Substitutions in a nanobody directed at regulatory protein RecX

The target is regulatory protein RecX from Eubacteriales.

Target sequence: MEQQQYSTSMLTEVLQSADMHDIRRYQDQYIQSGPAAFAAYMDEMILKKGLKRQEVFQRADIPQKYGYKLLTGESHTNDRDKLLRLFFAMGLSLKEVRRALELYEMPGLYPKIKRDAIFMIAFNRGYASVDEVNKILAENGERELSRSRD

Starting nanobody, numbered sequentially rather than by an antibody scheme: EVQLVESGGGVVQPGRSLRLSCAASGFTDDDYYMHWVRQAPGKGLEWIGYIVGKDVTAYNPSLKSLVTISRDDSTNTLYLQMNSLRAEDTAIYYCAKLHNPLLVYLRGASGSYWGKGTLVTVSS

Predicted complex (target, then binder):
Amino acid sequence: MEQQQYSTSMLTEVLQSADMHDIRRYQDQYIQSGPAAFAAYMDEMILKKGLKRQEVFQRADIPQKYGYKLLTGESHTNDRDKLLRLFFAMGLSLKEVRRALELYEMPGLYPKIKRDAIFMIAFNRGYASVDEVNKILAENGERELSRSRD
Amino acid sequence: EVQLVESGGGVVQPGRSLRLSCAASGFTDDDYYMHWVRQAPGKGLEWIGYIVGKDVTAYNPSLKSLVTISRDDSTNTLYLQMNSLRAEDTAIYYCAKLHNPLLVYLRGASGSYWGKGTLVTVSS
């Protein structure tokens, strides 16, 4: 199954300004890099939705310094809950969340797992409040989304 | 409209320090990555580093010990401090505002803003 790591519109924009001398760097950076693909997708979503990174990090309960480095791919997390908090704070749709998790090489949401099904419903209904999602999780006997230690 | 104006370049002796400035206008928040990039004569672009927010920085590892990037929010000015200058540091130094830091290597990308640059010549 063929999958693009970056949107076609973003790659077209990069290529419109590229020098042919840069083609090897382009190939290494945009076509085969997981961290770069995630970073570009997050930037696309921030731009498309008119978001401010500082406000997203505040809503997601993510420290600002760490958040900036997470979005560039300079920092990595194995905590899917942290990414889900980020995605709720960004107002991502379920389709956008699936793509973001895939680009990050993180396990996707699986409907046969009750906790994941709750997240899928929440994303589809446009919930953007981590606190509201945590309330729903607790009401259904599921553990809440993880919290930032800092 | 975004405008970036670099200043502080000129001729400087080897071993000396120099601080470059980038006066920014057309935006007032610090939610964007601001970069310093240089281009030596006949060479490609070399990324120096960025600052985002008040004090979140990243640097080219080969230059990390020689440079410091800072920002003065009250004047909307970006600074590049360079120490122990050598002849190979002769270059045009640019500041740039980029929506996506991955685009620093592809000058002219849509949504990016660059200054005209300031020339630093390290010579006896």
């Amino acid at each position: 199954m063929e999958q693009q790591q970056y949107s076609t519109s973003m790659l077209t924009e990069v290529l419109q300004s590229a020098d042919m001398h840069d083609i090897r760097r382009y190939q290494d950076q945009y076509i085969q890099s997981g961290p770069a693909a995630f970073a570009a997708y997050m930037d696309e979503m921030i731009l498309k939705k008119g978001l401010k990174r500082q406000e997203v990090f505040q809503r997601a309960d993510i420290p600002q310094k760490y958040g900036y480095k997470l979005l560039t791919g300079e920092s990595h997390t194995n905590d899917r809950d942290k990414l889900l908090r980020l995605f709720f704070a960004m107002g991502l749709s379920l389709k956008e969340v699936r793509r973001a998790l895939e680009l990050y090489e993180m396990p996707g949401l699986y409907p046969k797992i009750k906790r994941d099904a709750i997240f899928m419903i929440a994303f589809n209904r446009g919930y953007a409040s981590v606190d509201e999602v945590n309330k729903i999780l607790a009401e259904n006997g599921e553990r809440e989304l993880s919290r930032s230690r800092d | 409209e975004v405008q970036l104006v670099e200043s502080g370049g000129g001729v400087v002796q080897p071993g000396r320090s120099l601080r470059l400035s980038c006066a920014a206008s057309g935006f007032t928040d610090d939610d964007y990555y601001m970069h310093w990039v240089r281009q030596a004569p006949g060479k490609g672009l070399e990324w120096i580093g960025y600052i985002v927010g008040k004090d979140v920085t990243a640097y080219n590892p080969s230059l990390k010990s020689l440079v410091t990037i800072s920002r003065d929010d009250s004047t909307n000015t970006l600074y590049l401090q360079m120490n122990s200058l050598r002849a190979e540091d002769t270059a045009i130094y640019y500041c740039a505002k980029l929506h996506n830091p991955l685009l620093v290597y592809l000058r002219g990308a849509s949504g990016s803003y660059w200054g005209k640059g300031t020339l630093v010549t390290v010579s006896s």

All structures and binding outcomes described here are computed predictions, and none comes from an experiment.

1. Y105L, in CDR3, leaves the modelled interaction about as strong as before. The binder's Tyr105 only grazes target Arg25 and Gln29, whereas leucine, in a shifted pose, rests against target Leu15. One modest contact seems to replace another, and the starting sequence remains the working design.

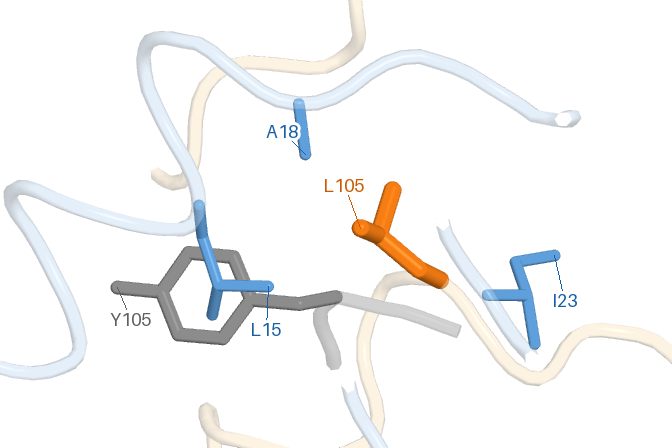
Y105L near target Leu15, Ala18 and Ile23, with the old binder overlaid on the new pose (old side chain gray, new orange, target residues blue). Throughout, dashed lines are the polar contacts of just the one model drawn; the description keeps to bonds found in a majority of the models.

2. With S110P, also in CDR3, the modelled interaction gets stronger. Neither serine nor proline keeps a steady hold on the target, so the contacts do not explain the gain. Proline restricts the backbone and may help to set the shape of the loop. The substitution enters the working design.

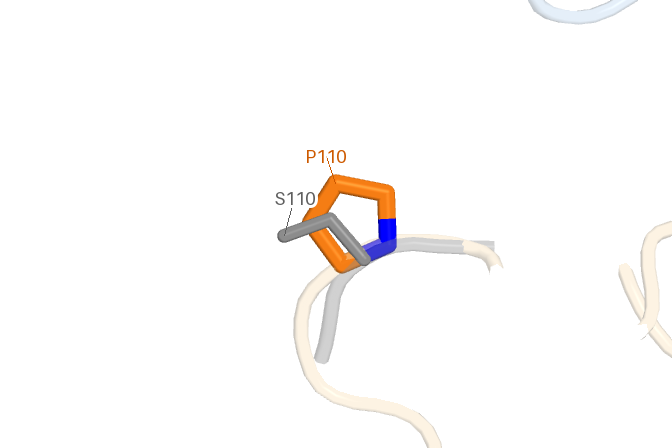
S110P, with the old binder overlaid on the new pose and no target residue near enough to draw.

3. L102V makes no appreciable difference to the modelled interaction. Leu102 of CDR3 lies against Ala36 and Ala39 on a target helix; the pose moves, and the shorter valine meets target Tyr26 instead. Either hydrophobic side chain apparently finds a partner, and the working design keeps leucine.

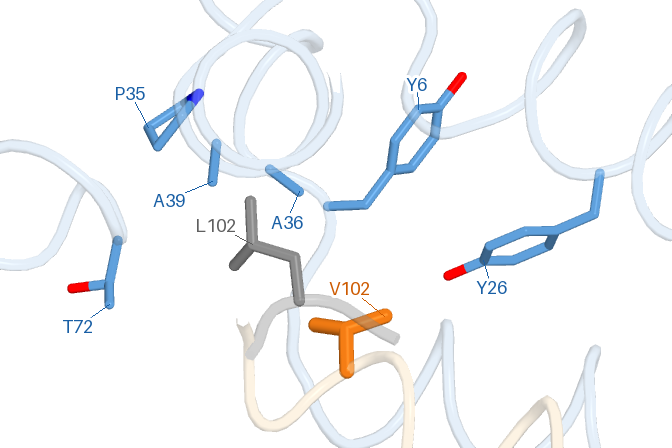
L102V among target Tyr26, Pro35, Ala36 and Ala39.

4. Predicted binding holds roughly level with L103Y. In CDR3, Leu103 sits against target Met10, while tyrosine merely brushes target Ala40 and Asp43. Elsewhere, binder Asp29 loses its salt bridge to target Lys52. The contacts do not show what offsets these losses, and the substitution is not kept.

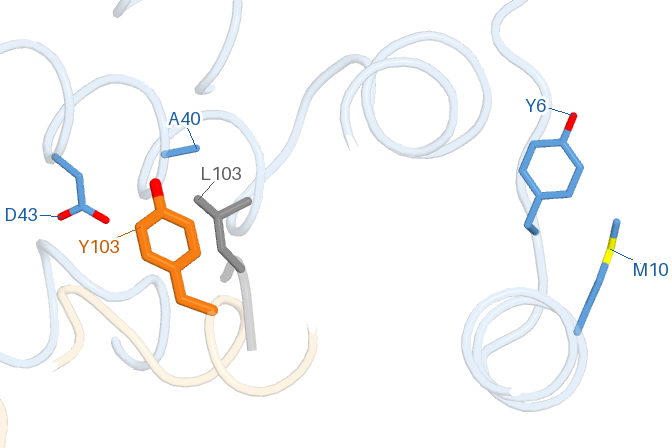
L103Y with target Tyr6, Met10, Ala40 and Asp43.

5. D29E+D55E+T57H makes the modelled interaction far weaker. In the working design, Asp29 of CDR1 pairs with target Lys52; in CDR2, Asp55 has no lasting partner and the backbone of Thr57 hydrogen-bonds to target Lys69. The variant cannot be placed reliably on the target. Both glutamates preserve charge, so their added length or the bulk of histidine may be responsible, but this step cannot separate them.

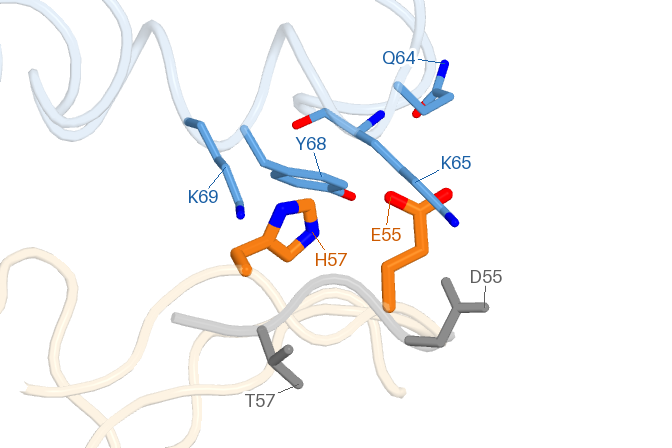
T57H and D55E overlaid on the earlier pose, near target Gln64, Lys65, Tyr68 and Lys69.

6. The single substitution N100D weakens the modelled interaction sharply. Asn100 of CDR3 lies against Asp43 on a target helix, and with aspartate no dependable pose emerges. Since the two side chains are almost the same size, the likely cause is repulsion from a negative charge placed beside the target's carboxylate. Asn100 stays.

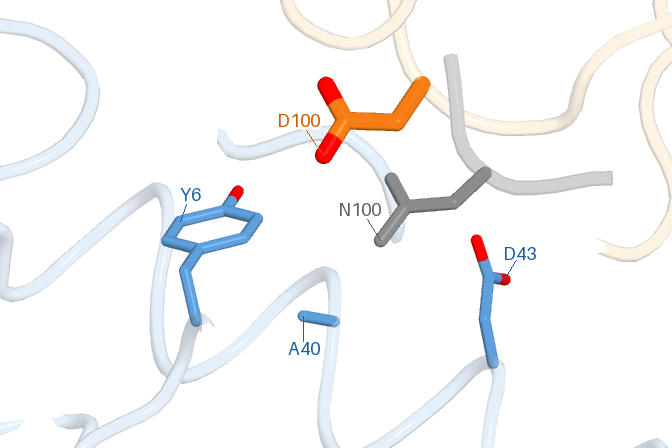
N100D overlaid on the earlier pose, beside target Tyr6, Ala40 and Asp43.

7. Under Y33H+V56I+Y105V, the modelled interaction becomes much weaker. Beforehand, Tyr33 of CDR1 presses against target Arg53 and Thr72 and hydrogen-bonds to the backbone of target Tyr68. Val56 of CDR2 meets target Lys65, Tyr68 and Lys69, and Tyr105 of CDR3 both touches and hydrogen-bonds to target Arg25. The variant's placement is uncertain, and with all three loops altered, no one substitution can be blamed.

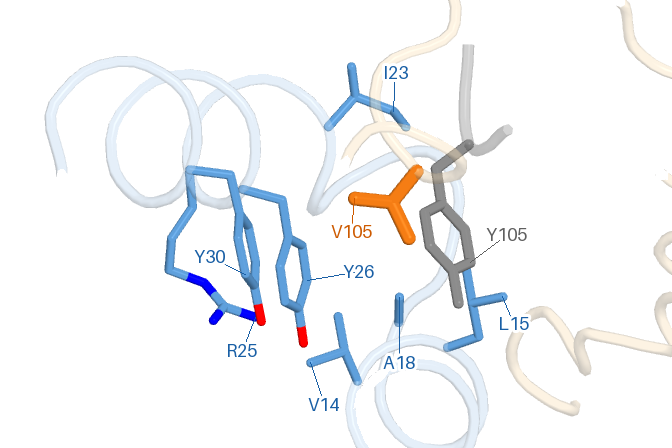
Y105V near target Val14, Leu15, Arg25 and Tyr26.

8. V52F brings a large drop in predicted binding strength. Val52 of CDR2 rests on the helical target residue Tyr68, and the phenylalanine variant has no trustworthy pose. Both side chains are nonpolar, which suggests a problem of fit: a space suited to a compact hydrophobic group may not admit an aromatic ring. Valine is retained.

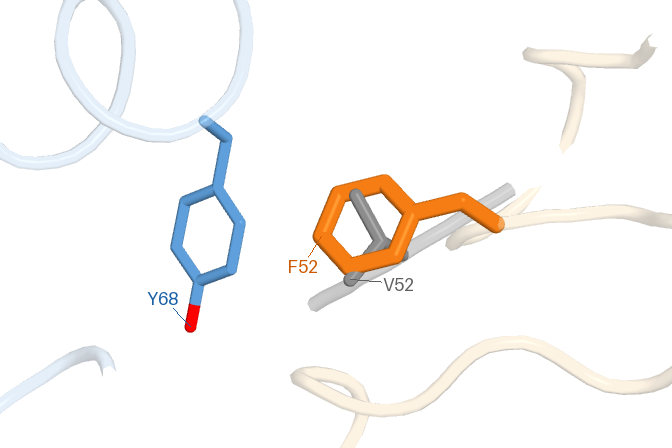
V52F beside target Tyr68.

9. With D31S+L103E+L106M, the modelled interaction is far weaker. Asp31 of CDR1 nestles against target Lys52, Arg53 and Gln54, hydrogen-bonding to the backbone of the last two and to target Tyr68. In CDR3, Leu103 touches target Met10, and Leu106 touches Met10 and Val14. No reliable complex is predicted for the variant. Serine may be too short for the polar network, or glutamate ill suited to a nonpolar patch, though neither is tested alone.

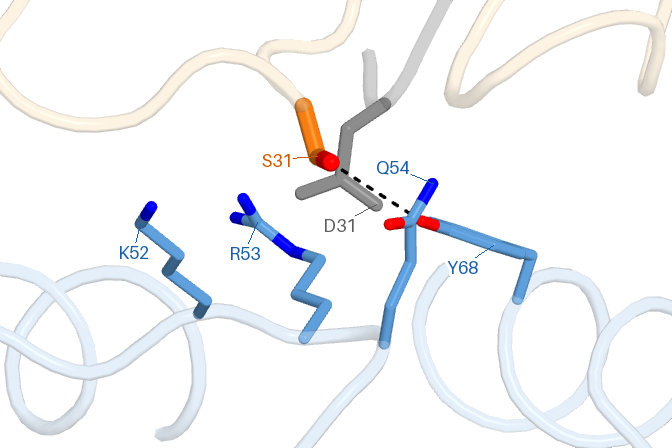
D31S with target Lys52, Arg53, Gln54 and Tyr68.

10. D30Y+D31Y+Y50S greatly weakens the modelled interaction. This step replaces binder Asp30, which hydrogen-bonds to target Gln54, along with the well-connected Asp31. It also removes Tyr50 of CDR2, which leans on target Thr72 and hydrogen-bonds to target Glu74. The new contacts cannot be assigned with confidence, and crowding in CDR1 and lost reach in CDR2 are both plausible. The working design still carries only S110P.

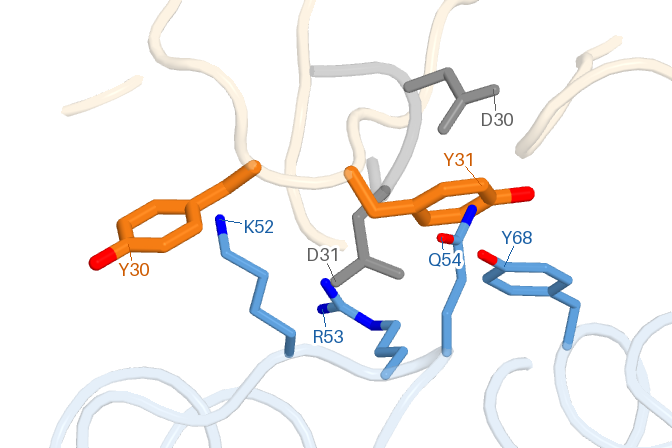
D30Y and D31Y overlaid on the earlier pose, near target Lys52, Arg53, Gln54 and Tyr68.

11. Y32D, in CDR1, strengthens the modelled interaction. Tyr32 only skims target Arg53, whereas aspartate forms a salt bridge with it. The pose adjusts, and the neighbouring binder Asp31 gains a salt bridge to the same arginine. Added negative charge appears to suit this basic part of the target, in contrast to the acidic site of step 6. Y32D joins the working design.

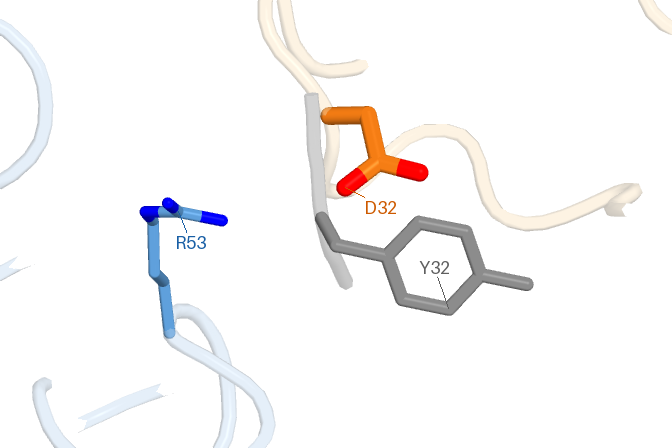
Y32D beside target Arg53.

12. After V52T+V56I+T57A, all in CDR2, the modelled interaction is much weaker. Both binder valines lie against target Tyr68, Val56 also meets target Lys65, and the Thr57 backbone bonds to target Lys69. The variant settles into no convincing pose. Alanine could in principle keep a backbone bond, so added polarity at 52 or bulk at 56 is suspect, but the individual effects are unresolved. None is adopted.

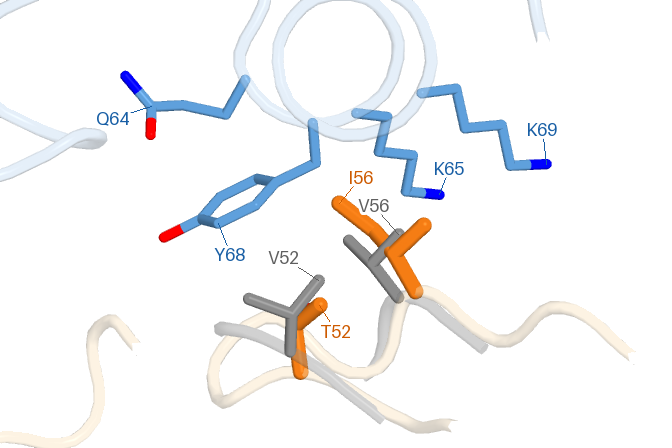
V52T and V56I with target Gln64, Lys65, Tyr68 and Lys69.

13. The modelled interaction gets weaker with Y33F. Although the pose shifts, phenylalanine still lies against target Arg53, Tyr68 and Thr72, as the binder's tyrosine does. What disappears is the hydrogen bond to the backbone of target Tyr68. The residues differ only by a hydroxyl group, so that bond probably contributes beyond the packing of the ring. Tyr33 remains.

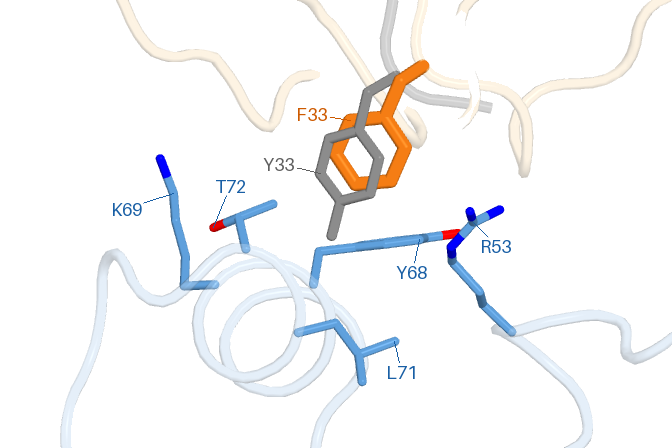
Y33F among target Arg53, Tyr68, Leu71 and Thr72.

14. A58S+H99L+Y105L yields a stronger modelled interaction. In CDR2, Ala58 scarcely reaches target Lys69 and Glu74, while serine hydrogen-bonds to Glu74. In CDR3, His99 lies against target Asp43, but in the shifted pose Leu99 finds a hydrophobic partner in target Leu47, and binder Asn100 gains a hydrogen bond to Asp43. Leu105 gives up the tyrosine's contact with target Arg25 and Gln29 and has no steady partner. Y105L alone changes little in step 1, which hints that the other two matter more, although the background differs. All three are carried forward.

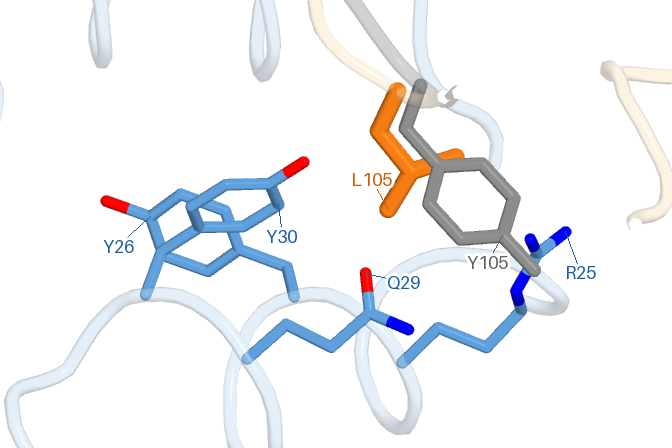
Y105L near target Arg25, Tyr26, Gln29 and Tyr30, with the old binder overlaid on the new pose.

15. Y50N leaves the modelled interaction far weaker. The binder's Tyr50 spans target Thr72 and Glu74 and hydrogen-bonds to the glutamate; asparagine holds no steady contact. Binder Pro101 also parts from Thr72, though binder Val56 picks up target Lys69. A short amide apparently cannot replace a ring that provides both a packing surface and a far-reaching hydroxyl. The working design keeps tyrosine.

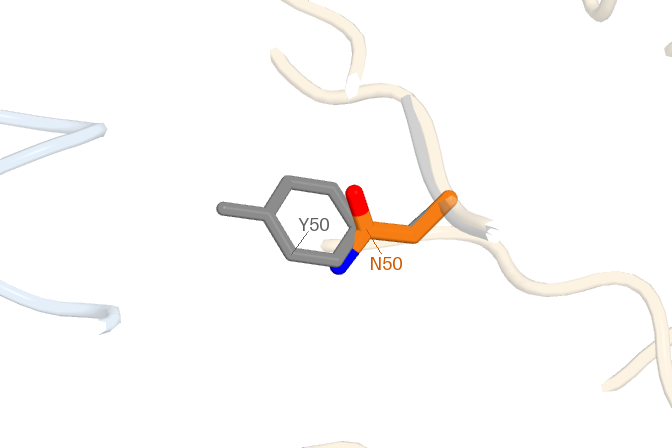
Y50N, with the old binder overlaid on the new pose and no target residue near enough to draw.

16. With Y50R+S58N+L99S, predicted binding falls steeply. The step replaces binder Tyr50 and Ser58, both hydrogen-bonded to target Glu74, and Leu99, which rests on target Leu47. The variant has no reliable placement. Arginine might seem a match for glutamate, but step 15 suggests that losing the tyrosine is costly, and the other substitutions may add to the loss.

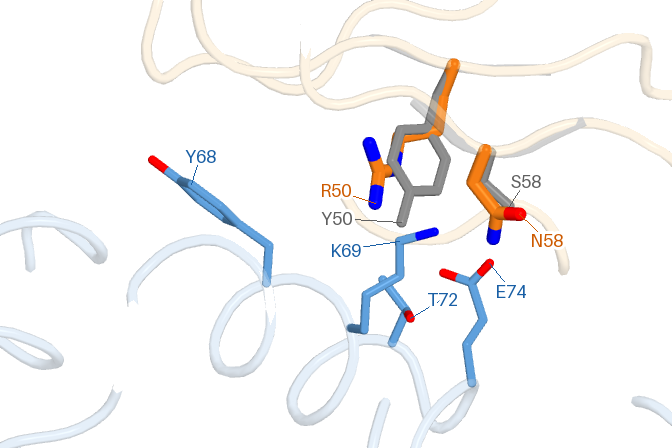
Y50R and S58N overlaid on the earlier pose, near target Tyr68, Lys69, Thr72 and Glu74.

The best design of the series is the working design from step 14, carrying Y32D+A58S+H99L+Y105L+S110P. Its modelled interaction is far stronger than that of the start, and its interface is predicted with moderate confidence.

Final sequence: EVQLVESGGGVVQPGRSLRLSCAASGFTDDDDYMHWVRQAPGKGLEWIGYIVGKDVTSYNPSLKSLVTISRDDSTNTLYLQMNSLRAEDTAIYYCAKLLNPLLVLLRGAPGSYWGKGTLVTVSS

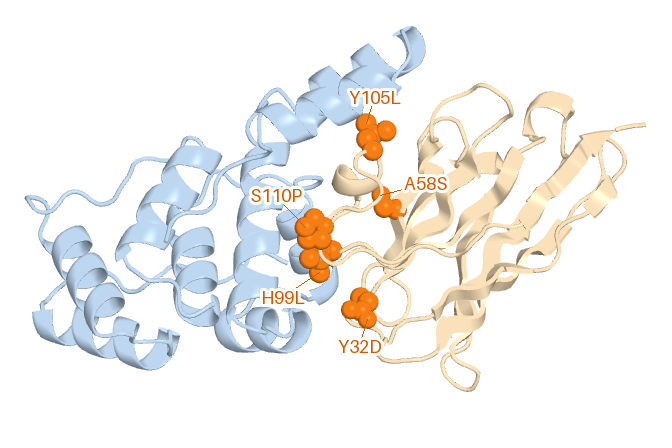
The whole final complex, with the target pale blue, the binder pale orange and side chains that differ from the start as orange spheres.

Against RecX, the predictions favor an acidic CDR1 facing target Lys52, Arg53 and Gln54. Binder Asp29 pairs with the lysine, Asp30 bonds to the glutamine, and Asp31 engages the arginine, the nearby backbone and target Tyr68. Aspartate is also favored at binder position 32, although its own salt bridge is not among the final contacts. Tyrosine is preferred at binder positions 33 and 50, where the rings meet target Thr72 and hydrogen bonds reach the Tyr68 backbone and Glu74, respectively. Compact nonpolar residues at 52 and 56 fit the target helix around Tyr68, beside the backbone bond from binder Thr57 to target Lys69.

In CDR3, the models favor neutral, polar Asn100 opposite target Asp43, flanked by nonpolar Leu99, Pro101 and Leu102 on target Leu47, Thr72 and Ala36. Leu99 and the CDR2 residue Ser58, which bonds to target Glu74, are supported only as part of a combination, while Pro110 helps without steady contact. Binder positions 102, 103 and 105 tolerate some variation. The predictions argue against a negative charge at 100, a bulky ring at 52, removal of the hydroxyl at 33 and a short side chain at 50.